Mutating a minibinder against a VapC family toxin

The target is a type II toxin-antitoxin system VapC family toxin from an Acidobacteriota bacterium: MQETLLDTDTISLFLRSQPSVMTEAGNYLKFYQGFTFSIISRFEVLRGLKIKNAQIQIAKFERISSISRVLNLNDAIILRASDIYADLYKHGQIIGDADILIAATALENNLPIITNNEKHFNRISGLQILNWNK

The starting binder is a 63-residue minibinder with three helices: VATEEELRRQKRRFKRAARRWRRNGGTNKEDARELAQALNRYSYDASQSGDPDAPEVIVEAFL

Structure prediction before any mutation:
């Protein structure tokens, strides 16, 4: 089974125990003793949970994060993200900065992305997209 | 090839390691190492015996 980068929405569905995501995550965790996600997704999940004061969910997410591969930004990722932004802008297809940074992280690490927001990520050349909620 | 008894034992060891890891906030490195070892053993034995419950057991232990 291939290592994959989880997008923010997939992590959120896992924390909410969405049935199809739970099944796919269970199969994944047989082979990878934690998830892989961007530092950007860590920020997005934490800010959403903190807005809601969801302390139990924050504790669950911090436990998962502590055994997961949390991929940091670096200059190569920034350069790729800026190329992606420029291309999307020229074609009138801009997506959010967070999605661009997450996609660039996936590309620079040679990882597929798991997301429910396929139509945003489909705009990015070379990105392999999977969906655990289908 | 694991016996049913051996699989049950590894499942219990995995669940105990996961509870300790959760109780200590999930940041203790020794607890995380023990959890990883118990997970590897249980996952291997479950795969060999074809245990259909293993994905659910694993996910629930991490939550």
């Amino acid at each position: 089974m291939q290592e994959t980068l989880l997008d923010t929405d997939t992590i959120s569905l896992f924390l909410r125990s969405q049935p199809s995501v739970m099944t796919e995550a269970g199969n994944y965790l047989k082979f990878y003793q934690g998830f892989t996600f961007s530092i950007i997704s860590r920020f997005e999940v934490l800010r959403g949970l903190k807005i809601k004061n969801a302390q139990i969910q924050i504790a669950k997410f911090e436990r998962i994060s502590s055994i997961s591969r949390v991929l940091n930004l670096n200059d190569a990722i920034i350069l790729r993200a800026s190329d992606i932004y420029a291309d999307l802008y020229k074609h009138g297809q801009i997506i959010g900065d967070a999605d661009i940074l997450i996609a660039a992280t996936a590309l620079e690490n040679n990882l597929p992305i798991i997301t429910n927001n396929e139509k945003h990520f489909n705009r990015i050349s070379g990105l392999q997209i999977l969906n655990w909620n289908k | 090839v694991a016996t049913e008894e051996e699989l049950r034992r590894q499942k219990r060891r995995f669940k105990r390691a996961a509870r300790r890891w959760r109780r200590n906030g999930g940041t203790n490195k020794e607890d995380a190492r023990e959890l990883a070892q118990a997970l590897n053993r249980y996952s291997y034995d479950a795969s060999q015996s074809g245990d259909p419950d293993a994905p659910e057991v694993i996910v629930e232990a991490f939550l």

The site on the target is mostly helical. It offers hydrophobic side chains in Phe14, Leu15, Met22, Leu29, Ile64 and Ile67, positive charges in Lys30, Lys60 and Arg63, and polar groups such as Asn27, Gln33 and Ser66. All the structures and binding outcomes described here come from computation, and none has been measured.

Each mutant is made from the current lead, the best design up to that point, and compared with it. The first lead is the starting binder, which the model cannot place on the target with confidence.

What happens when the binder takes Gly26Pro and Leu63Phe in its loops and Ile58Arg in helix 3? Predicted binding is reduced. Neither design has a reliable bound position, so contacts cannot explain the result, and the effects of a stiffer loop, a larger terminal side chain and a new charge cannot be separated.

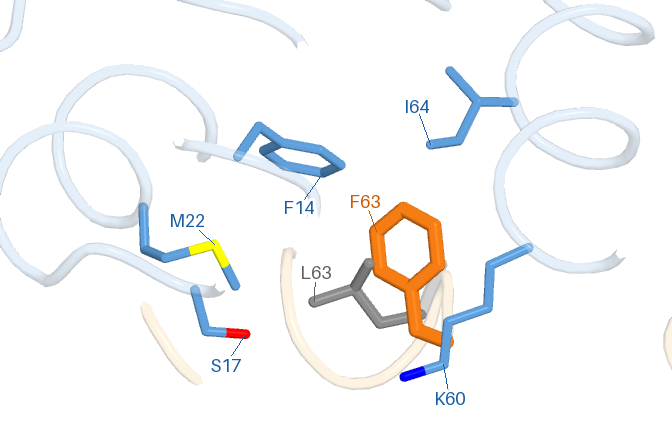
Leu63Phe is shown with target Phe14, Met22 and Ile64, with the old side chain gray, the new one orange and target residues blue. In every panel, a dashed line is a polar contact in that particular model; a bond that most other predictions lack is treated as absent in the text.

How does Val59Gly, in helix 3, fare? It is disfavored by the calculation, and the starting binder remains the current lead. Glycine removes a hydrophobic side chain and tends to destabilize helices. Either could matter, but there is no dependable model of the interface to check against.

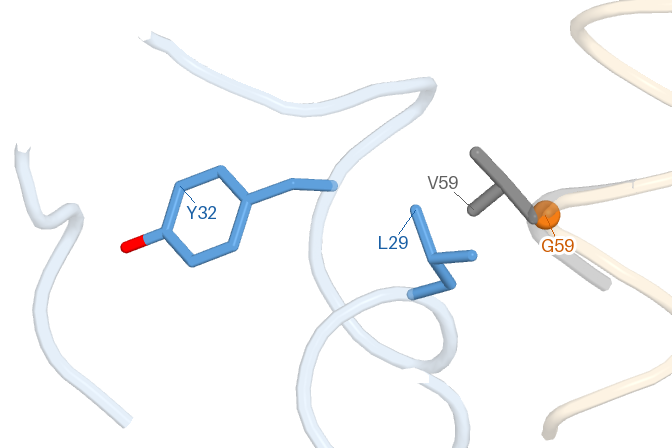
Val59Gly appears with target Leu29 and Tyr32, the old binder laid onto the new pose.

What does Ala36Lys do in helix 2? It is predicted to be advantageous, and this mutant becomes the current lead. The binder now takes a well-defined position, with its Lys36 resting against target Ile67. Lysine has a long hydrocarbon stem beneath its charge, which may reach a hydrophobic surface that alanine is too short to cover.

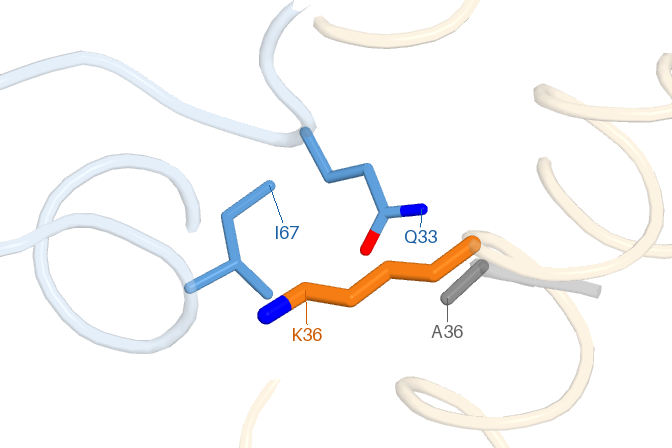
Ala36Lys is shown with target Gln33 and Ile67.

What follows from Trp21Phe in helix 1? The calculation disfavors it. Phenylalanine lies against target Arg63 and Ile67 as tryptophan does, but elsewhere the backbone of binder Leu63 loses its hydrogen bond to target Arg63. The larger tryptophan ring may help hold that arginine where the binder's tail can reach it.

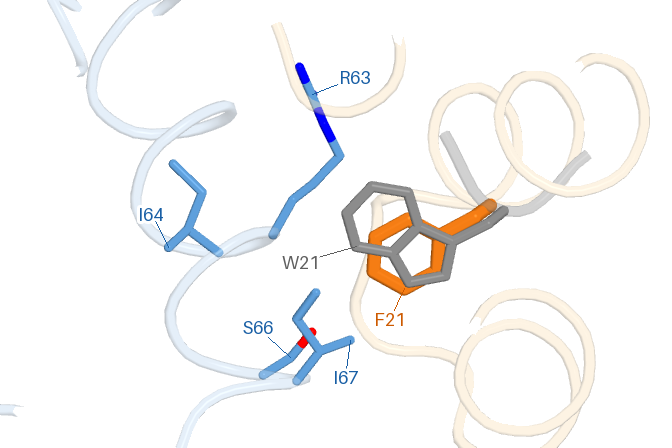
Trp21Phe is drawn with target Arg63, Ile64, Ser66 and Ile67.

How does Lys36Tyr in helix 2 combine with Ala54Tyr and Pro55Arg in helix 3? Predicted binding is greatly reduced. In the current lead, Lys36 touches target Ile67, Pro55 sits against target Gly26 and Asn27, and Ala54 has no consistent partner. The mutant cannot be placed reliably. Two contact residues change at once, so this result alone does not identify the cause.

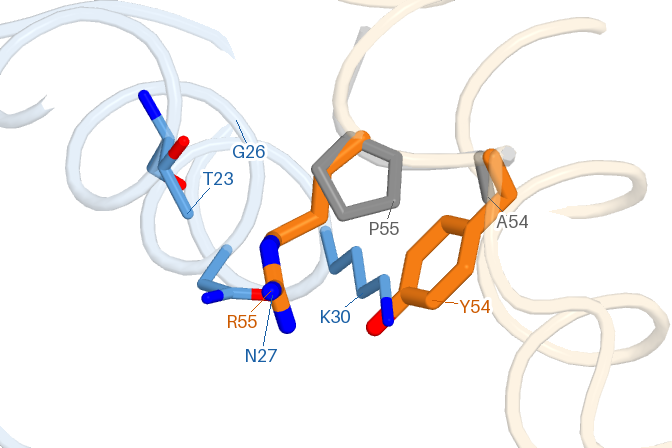
Pro55Arg and Ala54Tyr are laid onto the earlier design's pose, with target Thr23, Gly26, Asn27 and Lys30.

What is the effect of Leu63Lys, at the binder's C-terminal tip? It is predicted to be damaging. The backbone hydrogen bond to target Arg63 survives, but leucine's packing against target Phe14 and Met22 disappears. A charged amine is probably a poor match for those two nonpolar side chains.

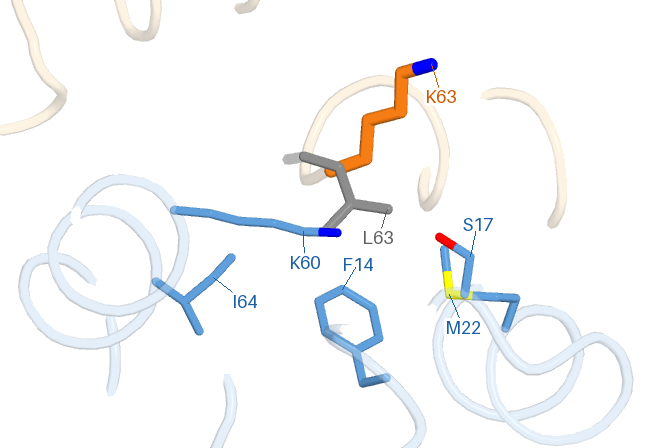
Leu63Lys appears with target Phe14, Met22 and Lys60.

How does the design respond to Phe62Trp in helix 3? Predicted binding is reduced. Both rings contact target Leu29 and Ile67, so a change of partners does not account for the difference. Tryptophan may simply be bulkier than this part of the interface comfortably accepts.

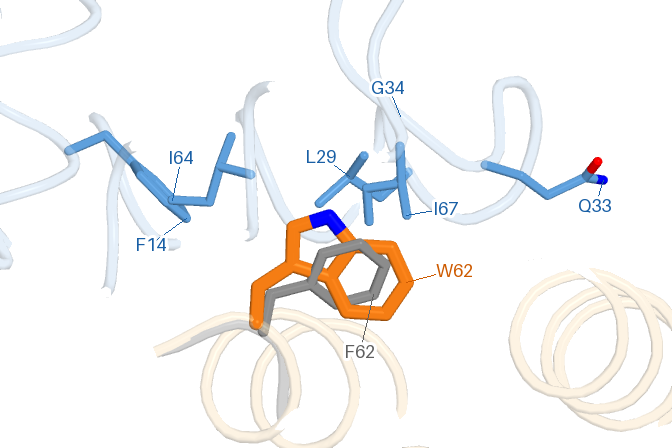
Phe62Trp is shown with target Leu29, Gln33, Ile64 and Ile67.

What does Pro55Arg do in helix 3 on its own? The calculation strongly disfavors it. Proline fits against target Gly26 and Asn27, whereas the arginine mutant has no trustworthy bound position. Glycine's lack of a side chain allows a close approach, which probably leaves little room for a long, charged residue. This mutation could be enough to explain the earlier triple mutant that contains it.

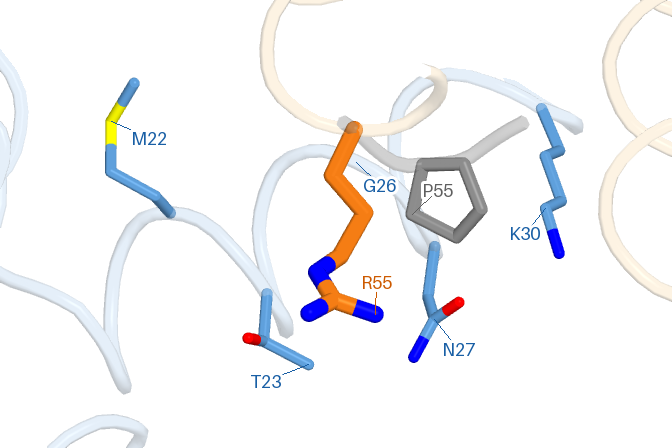
Pro55Arg is drawn with target Thr23, Gly26, Asn27 and Lys30.

What comes of Trp21Ile in helix 1 together with Ile58Leu and Phe62Gln in helix 3? The set is predicted to be severely damaging. In the current lead, Trp21 covers target Arg63 and Ile67, Ile58 meets target Leu29 and Lys30, and Phe62 spans target Leu29 and Ile67. The mutant's placement is uncertain. Removing two aromatic rings plausibly thins the hydrophobic interface, though no single mutation can be blamed.

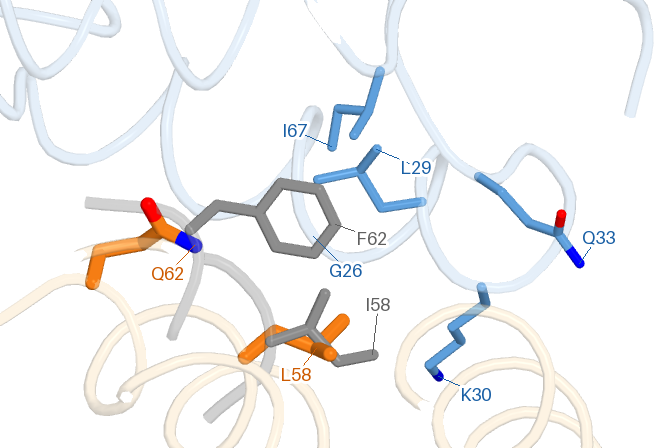
Phe62Gln and Ile58Leu are laid onto the earlier design's pose, with target Leu29, Lys30 and Ile67.

How does Leu63Trp fare at the binder's tip? Predicted binding is sharply reduced. Leucine nestles against target Phe14 and Met22 while its backbone bonds to target Arg63, but with tryptophan the model no longer settles on a complex. Being hydrophobic is apparently not enough here, and the rigid double ring may be too large.

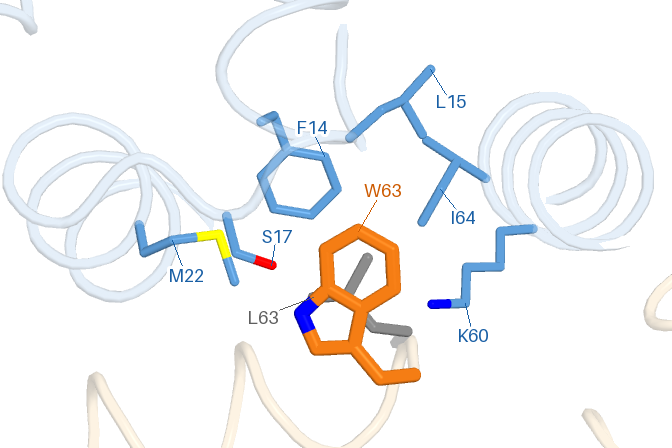
Leu63Trp appears with target Phe14, Leu15, Met22 and Ile64.

What happens with Ser43Arg in helix 2? It is disfavored by the calculation. The serine touches target Lys30 and forms a hydrogen bond to its backbone, while the mutant has no well-defined position. Arginine would bring both bulk and positive charge next to that lysine, and either might disturb the fit.

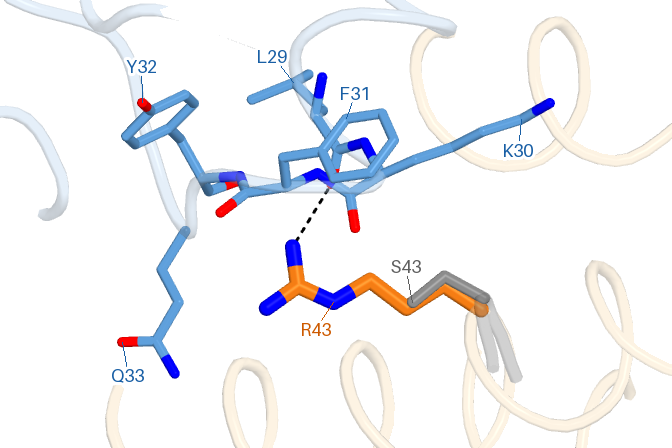
Ser43Arg is shown with target Leu29, Lys30, Phe31 and Gln33.

What is the joint effect of Ala32Leu in helix 2, Pro55Thr in helix 3 and Leu63Phe at the tip? Predicted binding is reduced. Beforehand, binder Ala32 only grazes target Ile67, Pro55 meets target Gly26 and Asn27, and Leu63 meets target Phe14, Met22 and Arg63. Afterward, the complex is too uncertain to read. Leu63Phe has now appeared in two disfavored mutants, but neither isolates it.

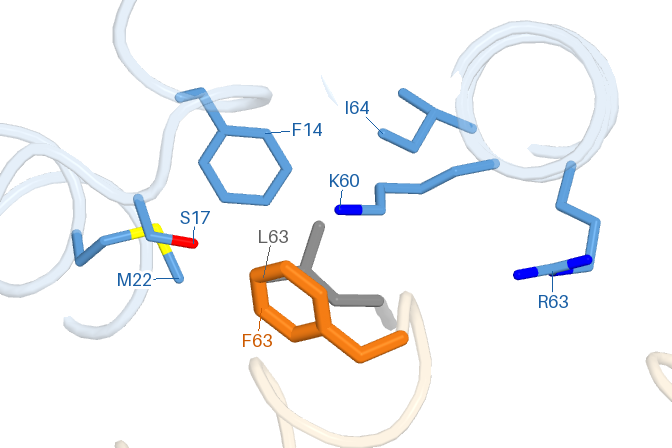
Leu63Phe is drawn with target Phe14, Met22, Arg63 and Ile64.

What does Arg22Tyr do in helix 1? It is predicted to be damaging. Binder Arg22 lies along target Arg63 despite their like charges, as arginines can when they stack. With tyrosine, the binder cannot be positioned with confidence. A rigid ring may adapt less readily to this neighbor than a flexible side chain does.

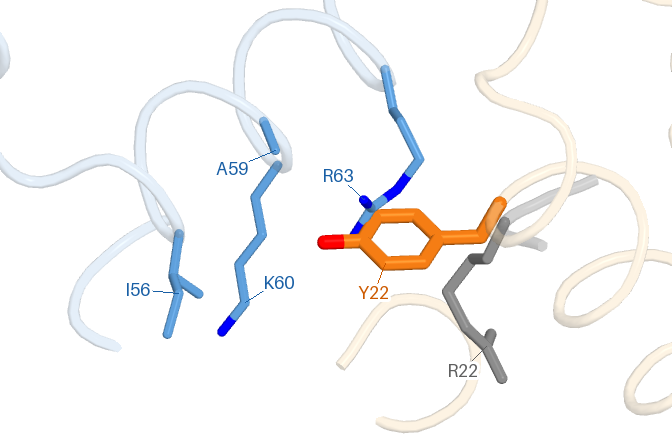
Arg22Tyr is laid onto the earlier design's pose, with target Ile56, Lys60 and Arg63.

How do Leu39Lys in helix 2, Ile58Asp in helix 3 and Leu63Glu at the tip work together? They are strongly disfavored by the calculation. Binder Leu39 contacts target Gln33 in the current lead, Ile58 contacts target Leu29 and Lys30, and Leu63 contacts target Phe14 and Met22. With all three charged, no reliable complex emerges. The cost of burying charges is a likely reason, although each mutation's share is unknown.

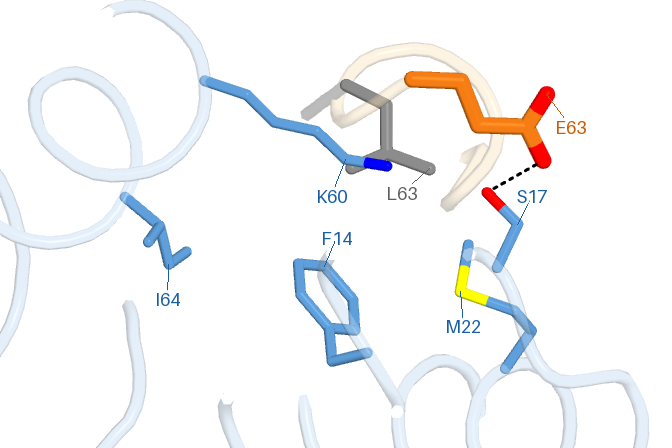
Leu63Glu appears with target Phe14, Met22 and Lys60.

What is the effect of Phe62Leu in helix 3? Predicted binding is greatly improved, and the mutation joins Ala36Lys in the current lead. Leucine keeps the contact with target Ile67 and gives up the one with target Leu29, so the contacts alone do not explain the gain. Since tryptophan is disfavored here, a smaller hydrophobic side chain may let the helix seat more comfortably.

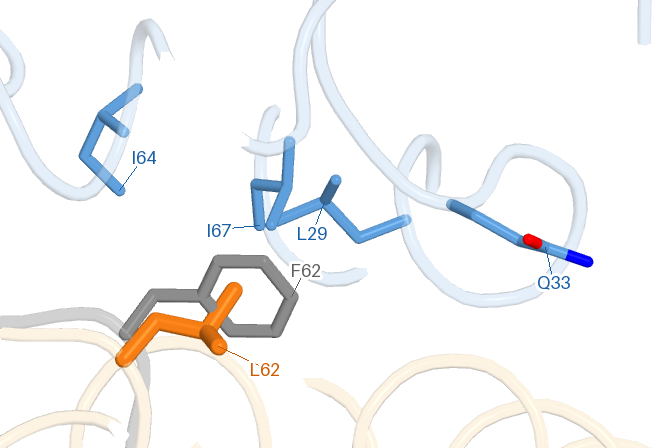
Phe62Leu is shown with target Leu29, Gln33, Ile64 and Ile67.

What comes of Thr27Lys in a loop, Asn40Arg in helix 2 and Val59Ala in helix 3? The combination is favored by the calculation, and all three enter the current lead. Binder position 27 has no lasting target contact in either form. Binder Arg40 still touches target Gln33 but lacks asparagine's hydrogen bond to it. Binder Ala59 retains target Met22 while losing valine's contacts with target Phe14 and Ala25.

Nearby, binder Glu60 gains target Met22, Leu62 reaches target Leu29, and Leu63 adds target Leu15. This suggests that the end of helix 3 settles differently, but the credit cannot be assigned to any one mutation.

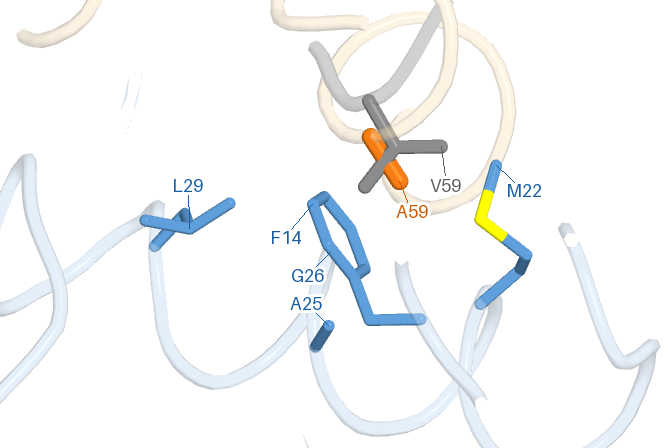
Val59Ala is drawn with target Phe14, Met22, Ala25 and Leu29.

How does Ala32Leu fare by itself in helix 2? Predicted binding is reduced. Leucine turns a glancing touch on target Ile67 into fuller packing, and binder Leu63 gains target Lys60. However, binder Lys36 loses the hydrogen bond it makes in the current lead to the backbone of target Ile67. The added bulk may displace an interaction worth more than the new packing.

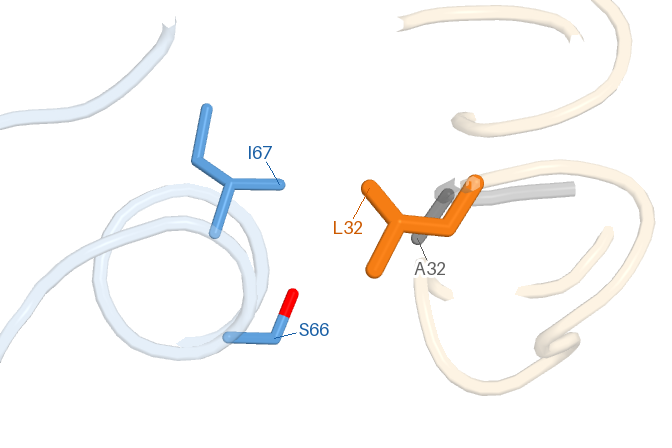
Ala32Leu appears with target Ser66 and Ile67.

What does Ser47Asp do in helix 2? Predicted binding is essentially unchanged, so the current lead stays. Serine only brushes target Lys30, whereas aspartate forms a salt bridge with it, and binder Leu63 picks up target Lys60. The attraction may do little more than repay the cost of drawing both charges away from water.

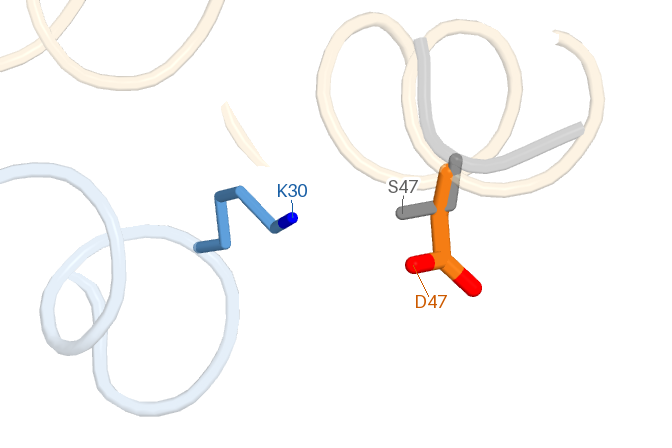
Ser47Asp is shown with target Lys30.

How does the design respond to Arg22Glu in helix 1? The mutation is predicted to be tolerated, with no clear change, and is not carried forward. Glutamate keeps the packing against target Arg63 and adds a salt bridge, while binder Glu60 loses target Met22. These effects may cancel. With arginine and glutamate both faring better than tyrosine, flexibility seems to matter more here than the sign of the charge.

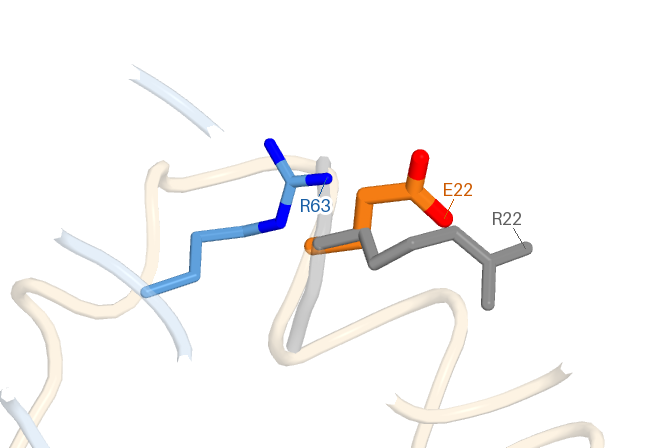
Arg22Glu is drawn with target Arg63.

Which design comes out best overall? It is the one carrying Thr27Lys, Ala36Lys, Asn40Arg, Val59Ala and Phe62Leu. Its predicted binding is greatly improved over the start, and its interface is modelled with confidence.

Its sequence is: VATEEELRRQKRRFKRAARRWRRNGGKNKEDARELKQALRRYSYDASQSGDPDAPEVIAEALL

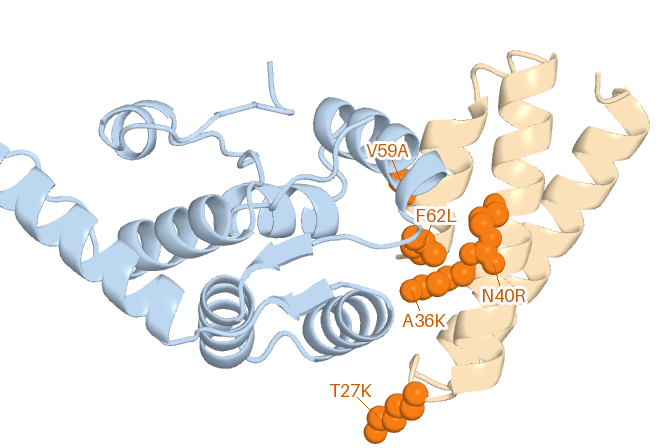
The whole final complex is shown with the target pale blue, the binder pale orange and the side chains that differ from the start as orange spheres.

What does this target want from a binder? The predictions favor moderately sized aliphatic side chains along helix 3 and the tip: Ile58 against target Leu29 and Lys30, Leu62 against target Leu29 and Ile67, and Leu63 against target Phe14, Leu15 and Met22. Single mutations support both leucines. Compact Pro55 suits the close approach to target Gly26 and Asn27, while Ala59, on target Met22, is supported only as part of a group.

On the other helices, the predictions favor the large ring of Trp21 over target Arg63 and Ile67, a flexible charged residue at position 22, and small, polar Ser43 beside target Lys30. Long binder Lys36 both lies against target Ile67 and bonds to its backbone. Binder Leu39 and Arg40 rest on target Gln33, and the backbones of binder Gly26 and Leu63 bond to target Ser66 and Arg63, respectively.

The calculations argue against giving the binder tryptophan at 62 or 63, lysine at 63, arginine at 43 or 55, phenylalanine at 21, tyrosine at 22 or leucine at 32. New salt bridges to target Lys30 or Arg63 bring no clear predicted benefit, so the size and shape of each side chain appear to count for more than added charge pairs.